The target is a YdhG-like domain-containing protein from Bacteroidota.

Target sequence: MSSKKVDEFLEKLEHPLKEEMMALRDTIMKVHSEITEDVKWGGPSFYYKGDIATFSLRVKDTLTLVFHQAEGLTSGSVLEPASKGKAYAKFKSLDEVEAKSKELQAVIKQWIQLRDKS

Starting antibody Fv, with VH and VL each numbered sequentially: VH: QVQLVESGGGVVRPGRSLRLSCAASGFTIKDYNMNWVRQAPGKGLEWVAYISSIRSPTYYRDSVKGRFTISRDDSKNTLYLQMNSLRTEDTAVYYCARDSLGLDEDGNEVVLMPVWGLGTTVTVSS VL: DIVMTQSPLSLSVTPGEPASISCRSSQSLFDVLDLNELDWYLQKPGHSPQLLIYLASSRYSGVPDRFSGSGSGTEYTLKISRVEAEDVGVYYCMQALRVRRTFGQGTKLEIK

Here is the predicted structure of the unmutated complex.
Amino acid sequence: MSSKKVDEFLEKLEHPLKEEMMALRDTIMKVHSEITEDVKWGGPSFYYKGDIATFSLRVKDTLTLVFHQAEGLTSGSVLEPASKGKAYAKFKSLDEVEAKSKELQAVIKQWIQLRDKS
Amino acid sequence: QVQLVESGGGVVRPGRSLRLSCAASGFTIKDYNMNWVRQAPGKGLEWVAYISSIRSPTYYRDSVKGRFTISRDDSKNTLYLQMNSLRTEDTAVYYCARDSLGLDEDGNEVVLMPVWGLGTTVTVSS
Amino acid sequence: DIVMTQSPLSLSVTPGEPASISCRSSQSLFDVLDLNELDWYLQKPGHSPQLLIYLASSRYSGVPDRFSGSGSGTEYTLKISRVEAEDVGVYYCMQALRVRRTFGQGTKLEIK
């Protein structure tokens, strides 16, 4: 999956929380060298032996990162449970990105451990 | 009672400028994303401009970019559209419209655009 | 831009009869939250647009239950089960997937 495709998408993107999205992208991609990215479901999406999470862009004043399969992810209060086994991480500012960054990375590491185990 | 009232429309020649105002009551304009939408005579609706409640970035339809500026004055609770270098194709009724938040079944915020002003007419003719 | 295409552009309906309006988008309006970002508006003669339906199928507050919306992806439909005289006006679909909203051309509904 191509970082070039995500770069092109972000270059053209008109979104009030674009800086937050770019900061979160960097934060997620730094967790592991084998995390890949693509544009899926209308937003940047992250993959490691399964789809980790995808940005929803529809709420202009809240940035939502949707975890597709949250079963077994017990790390941190950064995730809000959602229906159909999903969970959300929500961000409204760069300050929130910074404040929640460690917990987000811990959730990603937990995902990687779960997927490496199977 | 949430209300939006536009003013500042009029008849002008091509190349001139107008400034539209949208007075907000019943809510604090600073807290909401705001839009301008226009409608040419006998035509459909056309989104024009947007200003975010977060750090006030602005976005414009391509045909007005560089000529129109959306802004707000939070102390006056008023949205503005500065329209420079007006063209005949800018002739329209201009509405201001407020984004509002609803919830979906999971409790996620959903952006709606239910609050519209009464409109103000801009006519650009030679 | 996401292009929105409505059909028909004009409808003439006998009171009490159903009406149906279609809207097609140039790309999918389905997002990762399993939501279809398609809204419907009615503009009555001489009035500002009013929101009828959001997220393809949810009725806005105060909208009668004779209005219903359906569809997903790129294909959407607004239905009026029994048209009344007050339903006269122009109906617009609008995509709300992006900050840069785009509207359909409008469908004018008239009473026979």

Every structure here is a computed model, and every binding outcome is a prediction rather than a measurement.

The first mutant carries VL A96->Q and VL R101->E, both in CDR-L3. The alanine grazes target K60, and the arginine holds a like charge near that lysine. Predicted binding is far worse than that of the starting design, which remains the incumbent, the best design so far. The mutant has no reliable modeled pose, so contacts cannot explain why an apparently sensible charge reversal fares poorly alongside the glutamine.

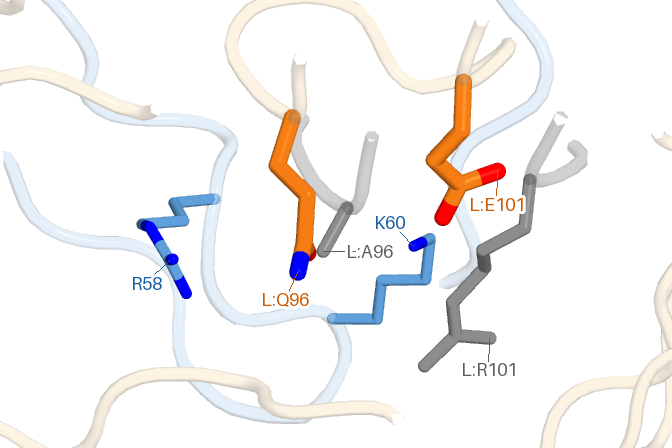
VL R101->E and VL A96->Q near target R58 and K60, with old side chains gray, new ones orange and target residues blue. Here and below, any dashes link polar atoms that lie close in one sampled model; the text counts only contacts that most of the models share.

Next come VH S52->L in CDR-H2 and VL V99->N in CDR-L3. The serine rests against target P16, the valine against target K60. This mutant is predicted to bind much worse. Its placement is uncertain. Leucine may crowd the proline, or asparagine may be too polar for the valine's site.

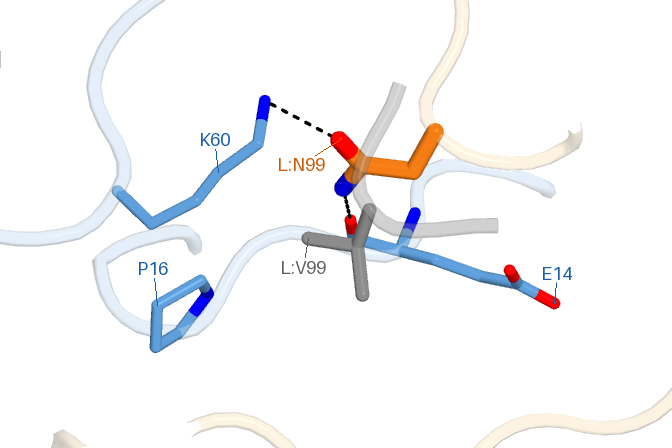
VL V99->N, with target E14, P16 and K60.

VH V111->E changes a CDR-H3 residue that brushes target R58, V59 and K60, while VL D34->G changes a CDR-L1 residue that forms a salt bridge with target K86. The predicted verdict is unfavorable. No dependable pose emerges. Glycine cannot keep the salt bridge and may loosen the loop, but the glutamate could also contribute.

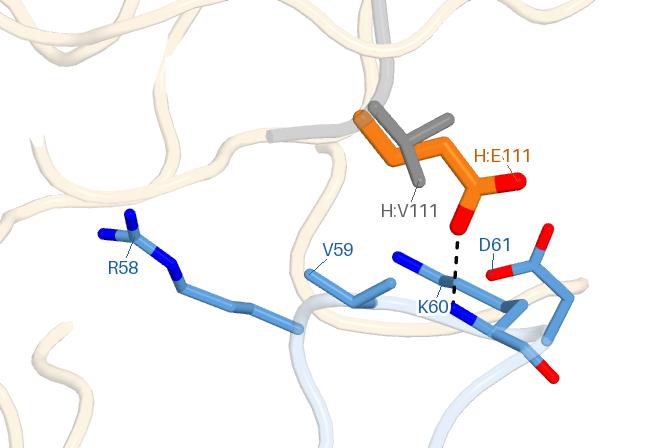
VH V111->E, with target R58, V59, K60 and D61.

VL D31->E lengthens a CDR-L1 acid that hydrogen-bonds to target S56 and leans on target R58. Its companion, VL R98->S, replaces a CDR-L3 arginine that hydrogen-bonds to the backbone of target G42. Computed binding falls far below the incumbent's. The model offers no trustworthy contacts. Glutamate keeps the charge but may overshoot its partner, and serine probably lacks the arginine's reach.

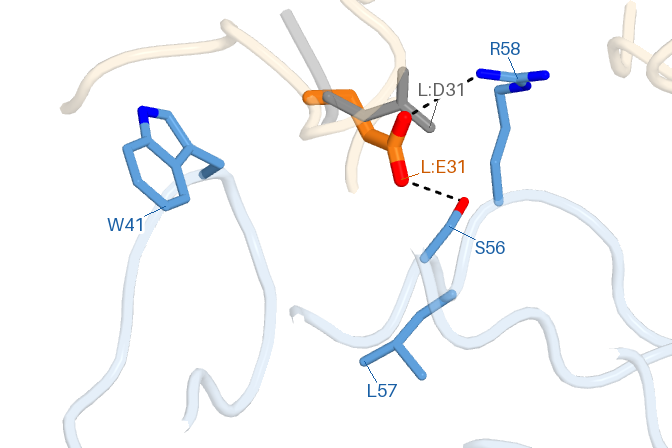
VL D31->E, with target W41, S56, L57 and R58.

Now consider VL L33->Q with VL R100->N. The CDR-L1 leucine nestles among target S56, R58, V66 and Y88, and the CDR-L3 arginine forms a salt bridge with target E14. The mutant is expected to bind far more weakly. It cannot be placed reliably, though both edits have plausible costs: one puts an amide on a partly hydrophobic patch, and the other removes a complementary charge.

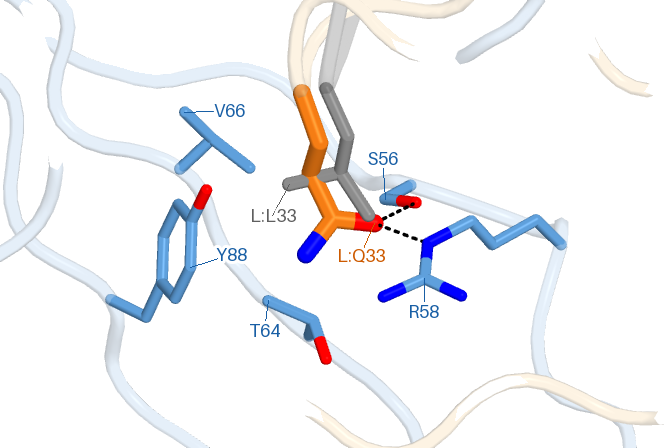
VL L33->Q, with target S56, R58, T64, V66 and Y88.

VL L35->D and VL V99->L alter a CDR-L1 leucine lying against target R58 and the CDR-L3 valine lying against target K60. The predicted verdict is strongly favorable, and this mutant becomes the incumbent, carrying both edits forward. VL D35 forms a salt bridge with target R58, while VL L99 contacts target E14 and V59. VL D31 and VL E37 stop packing against that arginine, though the latter keeps its salt bridge. An acid likely suits the positive guanidinium group better than leucine does, and the longer side chain at VL 99 may fill space that valine cannot. Neither edit can be credited alone.

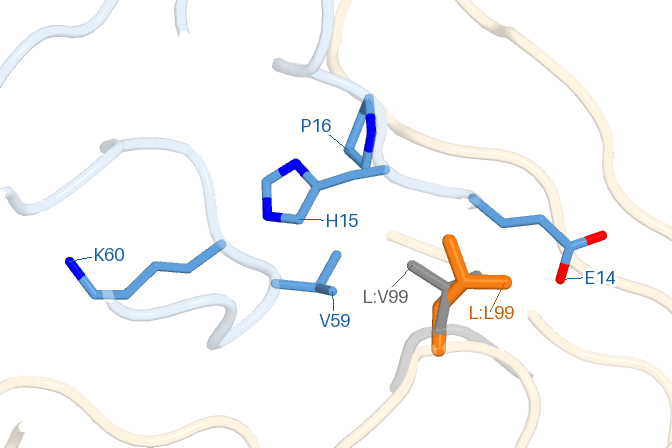
VL V99->L, with target E14, H15, P16, V59 and K60.

On this background come VH Y59->H and VL D34->W. The CDR-H2 tyrosine lies against target E14 and hydrogen-bonds to the backbone of target H15, and the aspartate pairs with target K86. Modeled binding is far worse than the incumbent's. No pose is secure enough to inspect. Histidine may fall short of the backbone, while tryptophan substitutes neutral bulk for a charge.

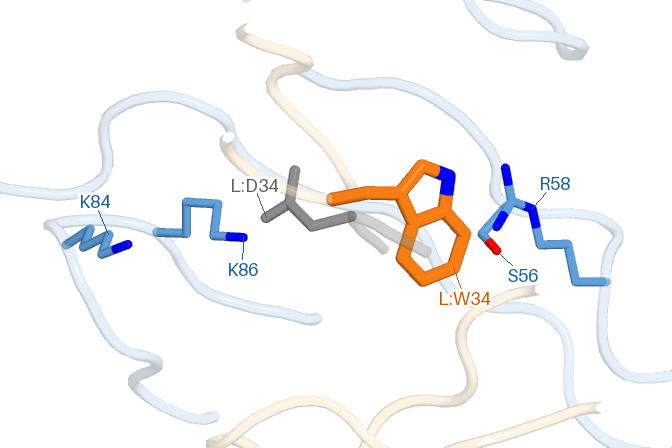
VL D34->W, with target S56, R58, K84 and K86.

VH R55->K changes a CDR-H2 arginine that forms a salt bridge with target E20 and hydrogen-bonds to the backbone of target P16. VH V110->F enlarges a CDR-H3 valine touching target R58. This mutant is predicted to bind much less well. The lysine finds no stable partner, and the phenylalanine only skims target R58. Nearby, VH S52 loses contact with target P16, and VH I54 with target P16 and L17. Charge alone may be insufficient at VH 55, since lysine lacks arginine's broad hydrogen-bonding head, but the added ring could also disturb the fit.

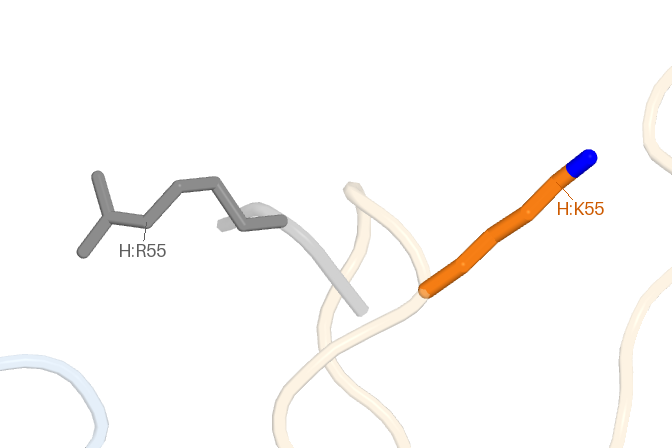
VH R55->K, with the old binder laid onto the new pose and no target residue close enough to draw.

Within CDR-H3, VH N108->D is paired with VH V110->W. The asparagine touches and hydrogen-bonds to target Y88, and the valine sits against target R58. The computed verdict is strongly unfavorable. The binding geometry is unresolved. Both aromatic replacements at VH 110 appear in poor mutants, which suggests limited room, although each comes with another edit.

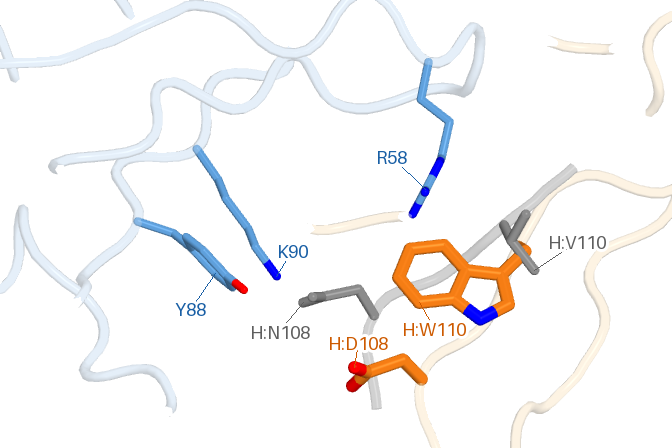
VH N108->D and VH V110->W laid onto the incumbent's pose, with target R58, Y88 and K90.

VH R55->Y replaces the arginine that engages target E20 and P16, and VL R98->G replaces the one that reaches the backbone of target G42 in the starting design. Predicted binding is far weaker than the incumbent's. The tyrosine makes only glancing contact with target E20, S93 and L94, the glycine hardly meets target K60, and VH I54 loses its contact with target P16. A neutral ring cannot reproduce the salt bridge, which likely explains part of the loss.

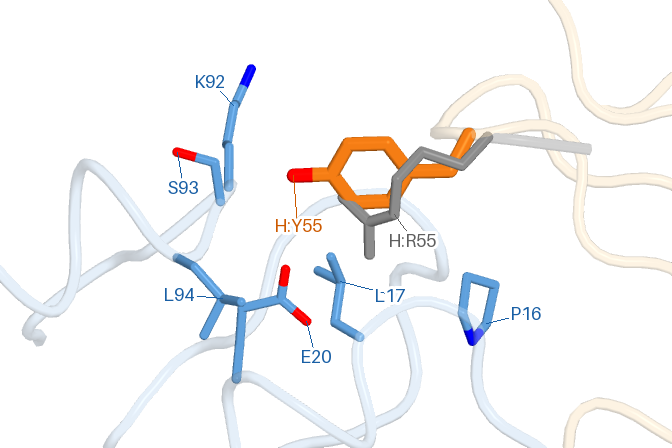
VH R55->Y, with target P16, L17, E20, K92, S93 and L94.

Another mutant combines VL V32->Y with VL L99->N. The CDR-L1 valine fits among target W41, T54, S56 and V66, and the leucine contacts target E14 and V59. It is expected to bind far worse. The Fv adopts a different pose, with the tyrosine against target V59, Y88 and K90, and the asparagine touching target K84 and hydrogen-bonding to its backbone. Tyrosine may be too large for the original site, and asparagine at VL 99 again accompanies a decline. New contacts need not make up for those abandoned.

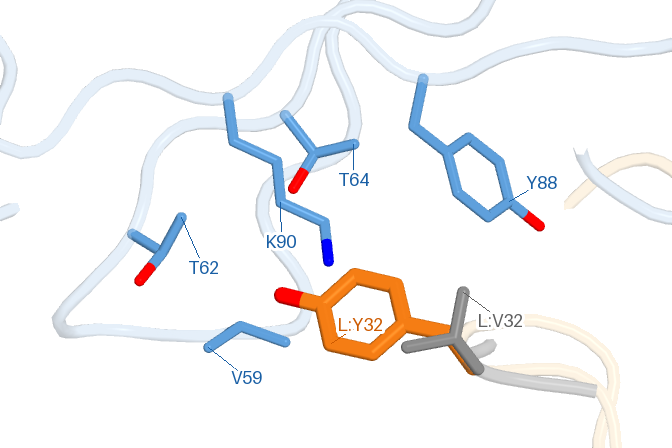
VL V32->Y, with the old binder laid onto the new pose beside target V59, T62, T64, Y88 and K90.

In CDR-L1, VL F30->Y adds a hydroxyl to a ring touching target W41, and VL D35->F replaces an acid paired with target R58. The predicted verdict is unfavorable. The tyrosine keeps the tryptophan contact, but the phenylalanine scarcely reaches the arginine. Elsewhere, VH N108 gains a hydrogen bond to target K90, VL R100 settles against target E14, and VH P57 parts from target P16. The missing salt bridge is the likeliest cause, consistent with both leucine and phenylalanine at VL 35 appearing in designs that trail the incumbent.

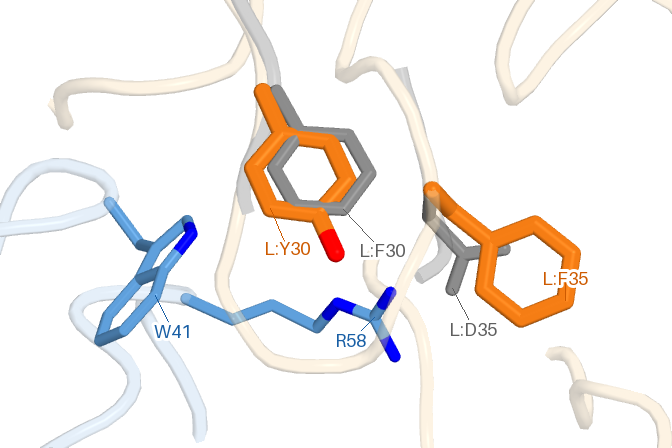
VL F30->Y and VL D35->F, with target W41 and R58.

VH R55->K returns, now with VL R100->S. These arginines form salt bridges with target E20 and E14 respectively, and the first also bonds to the backbone of target P16. Computed binding is much poorer than the incumbent's. There is no reliable pose to read. Serine cannot supply the lost charge, and lysine may again be an inadequate substitute for arginine.

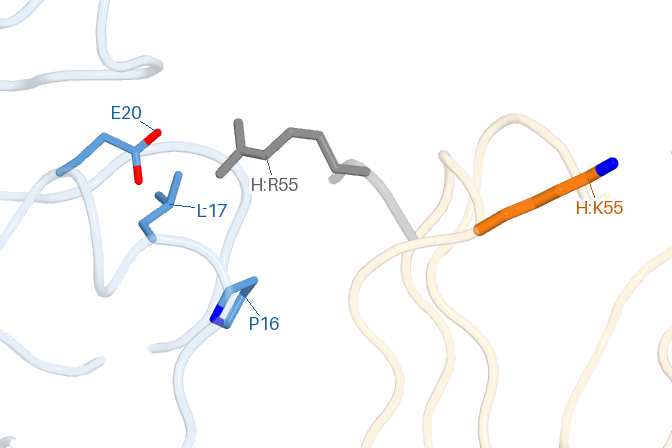
VH R55->K laid onto the incumbent's pose, with target P16, L17 and E20.

VH Y59->H is next paired with VL D34->T, changing the tyrosine at target E14 and H15 and the acid at target K86. The mutant is predicted to bind far less well. Its placement is also uncertain. Glycine, tryptophan and threonine at VL 34 differ widely in shape but all lack charge, making the salt bridge a reasonable suspect. The histidine is suspect too, since it appears in both of the larger declines.

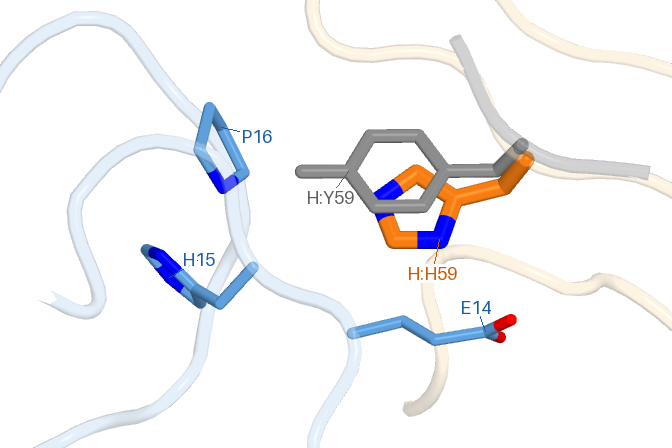
VH Y59->H laid onto the incumbent's pose, with target E14, H15 and P16.

VL L33->Y and VL E37->N both fall in CDR-L1. The leucine sits among target S56, R58, V66 and Y88, and the glutamate forms a salt bridge with target R58. The modeled verdict is strongly favorable, and both edits pass into the new incumbent. The tyrosine retains the leucine's neighbors and adds a hydrogen bond to target S56, while the asparagine only grazes target R58. Elsewhere, VH R55 gains a hydrogen bond to the backbone of target K92, VH Y59 packs against target H15, and VH L101 meets target K60, although VL V32 loses its packing against target W41. Unlike glutamine, tyrosine offers a polar tip on a broad hydrophobic surface, which probably suits this mixed patch. The glutamate may be dispensable because other acids surround the arginine, but the edits' effects are not separated.

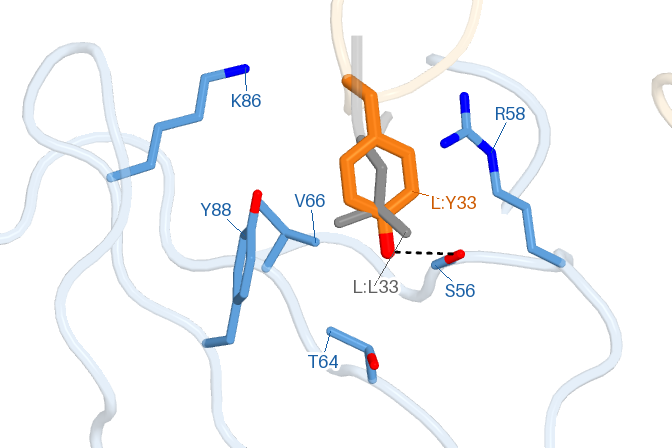
VL L33->Y, with target S56, R58, T64, V66, K86 and Y88.

VH Y59->T and VH N108->S both shorten side chains. The tyrosine lies against target E14 and H15 and bonds to the latter's backbone, and the asparagine hydrogen-bonds to target Y88. Predicted binding is far worse than the incumbent's. Serine preserves its hydrogen bond, whereas threonine touches only target E14. VH R55 also loses its bond to target K92. A new salt bridge from VH K65 to target E14 and contact between VH D106 and target S83 apparently do not compensate. The contacts point to the lost reach of tyrosine as the likelier cause.

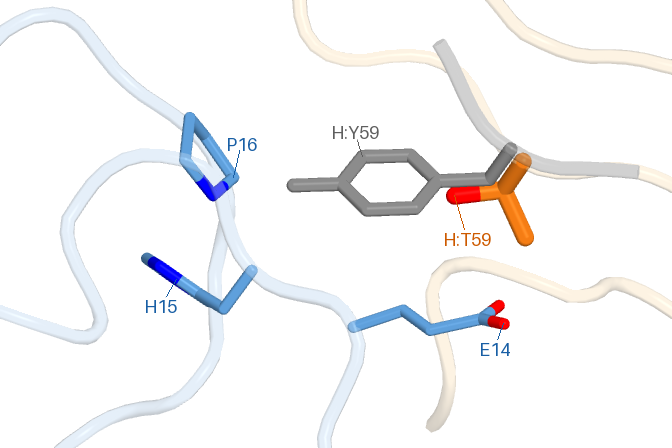
VH Y59->T, with target E14, H15 and P16.

The best design overall carries VL L33->Y, VL L35->D, VL E37->N and VL V99->L. It has a confidently modeled interface and is predicted to bind far better than the start.

Its sequence: VH: QVQLVESGGGVVRPGRSLRLSCAASGFTIKDYNMNWVRQAPGKGLEWVAYISSIRSPTYYRDSVKGRFTISRDDSKNTLYLQMNSLRTEDTAVYYCARDSLGLDEDGNEVVLMPVWGLGTTVTVSS VL: DIVMTQSPLSLSVTPGEPASISCRSSQSLFDVYDDNNLDWYLQKPGHSPQLLIYLASSRYSGVPDRFSGSGSGTEYTLKISRVEAEDVGVYYCMQALRLRRTFGQGTKLEIK

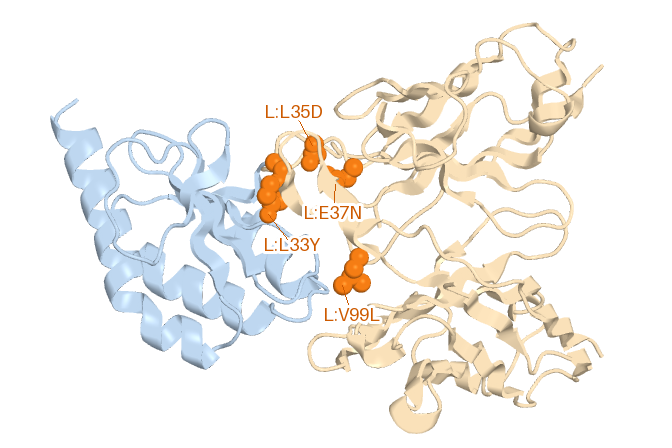
The whole final complex, with the target pale blue, the binder pale orange and side chains that differ from the start as orange spheres.

Because every mutant pairs edits, preferences at single positions are inferences. The predictions favor acids around target R58, supplied by VL D31, VL D35 and VH D104, along with VL D34 facing target K86. On the patch around target S56 and V66, they favor a compact valine at VL 32, whose backbone bonds to target W41 and K86, and a tyrosine at VL 33 that both packs and hydrogen-bonds.

Along the target's stretch from E14 to E20, they favor long reach and complementary charge: arginines at VH 55 and VL 100, and tyrosine at VH 59. Leucine suits VL 99, between target E14 and V59, while VH S52, VH I54 and VH P57 cover target P16.

The predictions argue against aromatic bulk at VL 32 or VH 110, amides at VL 33 or VL 99, and neutral residues at VL 34 or VL 35. They also counsel caution with seemingly conservative swaps, such as lysine at VH 55 or glutamate at VL 31, because this target appears to need the right side-chain length and shape as well as the right charge.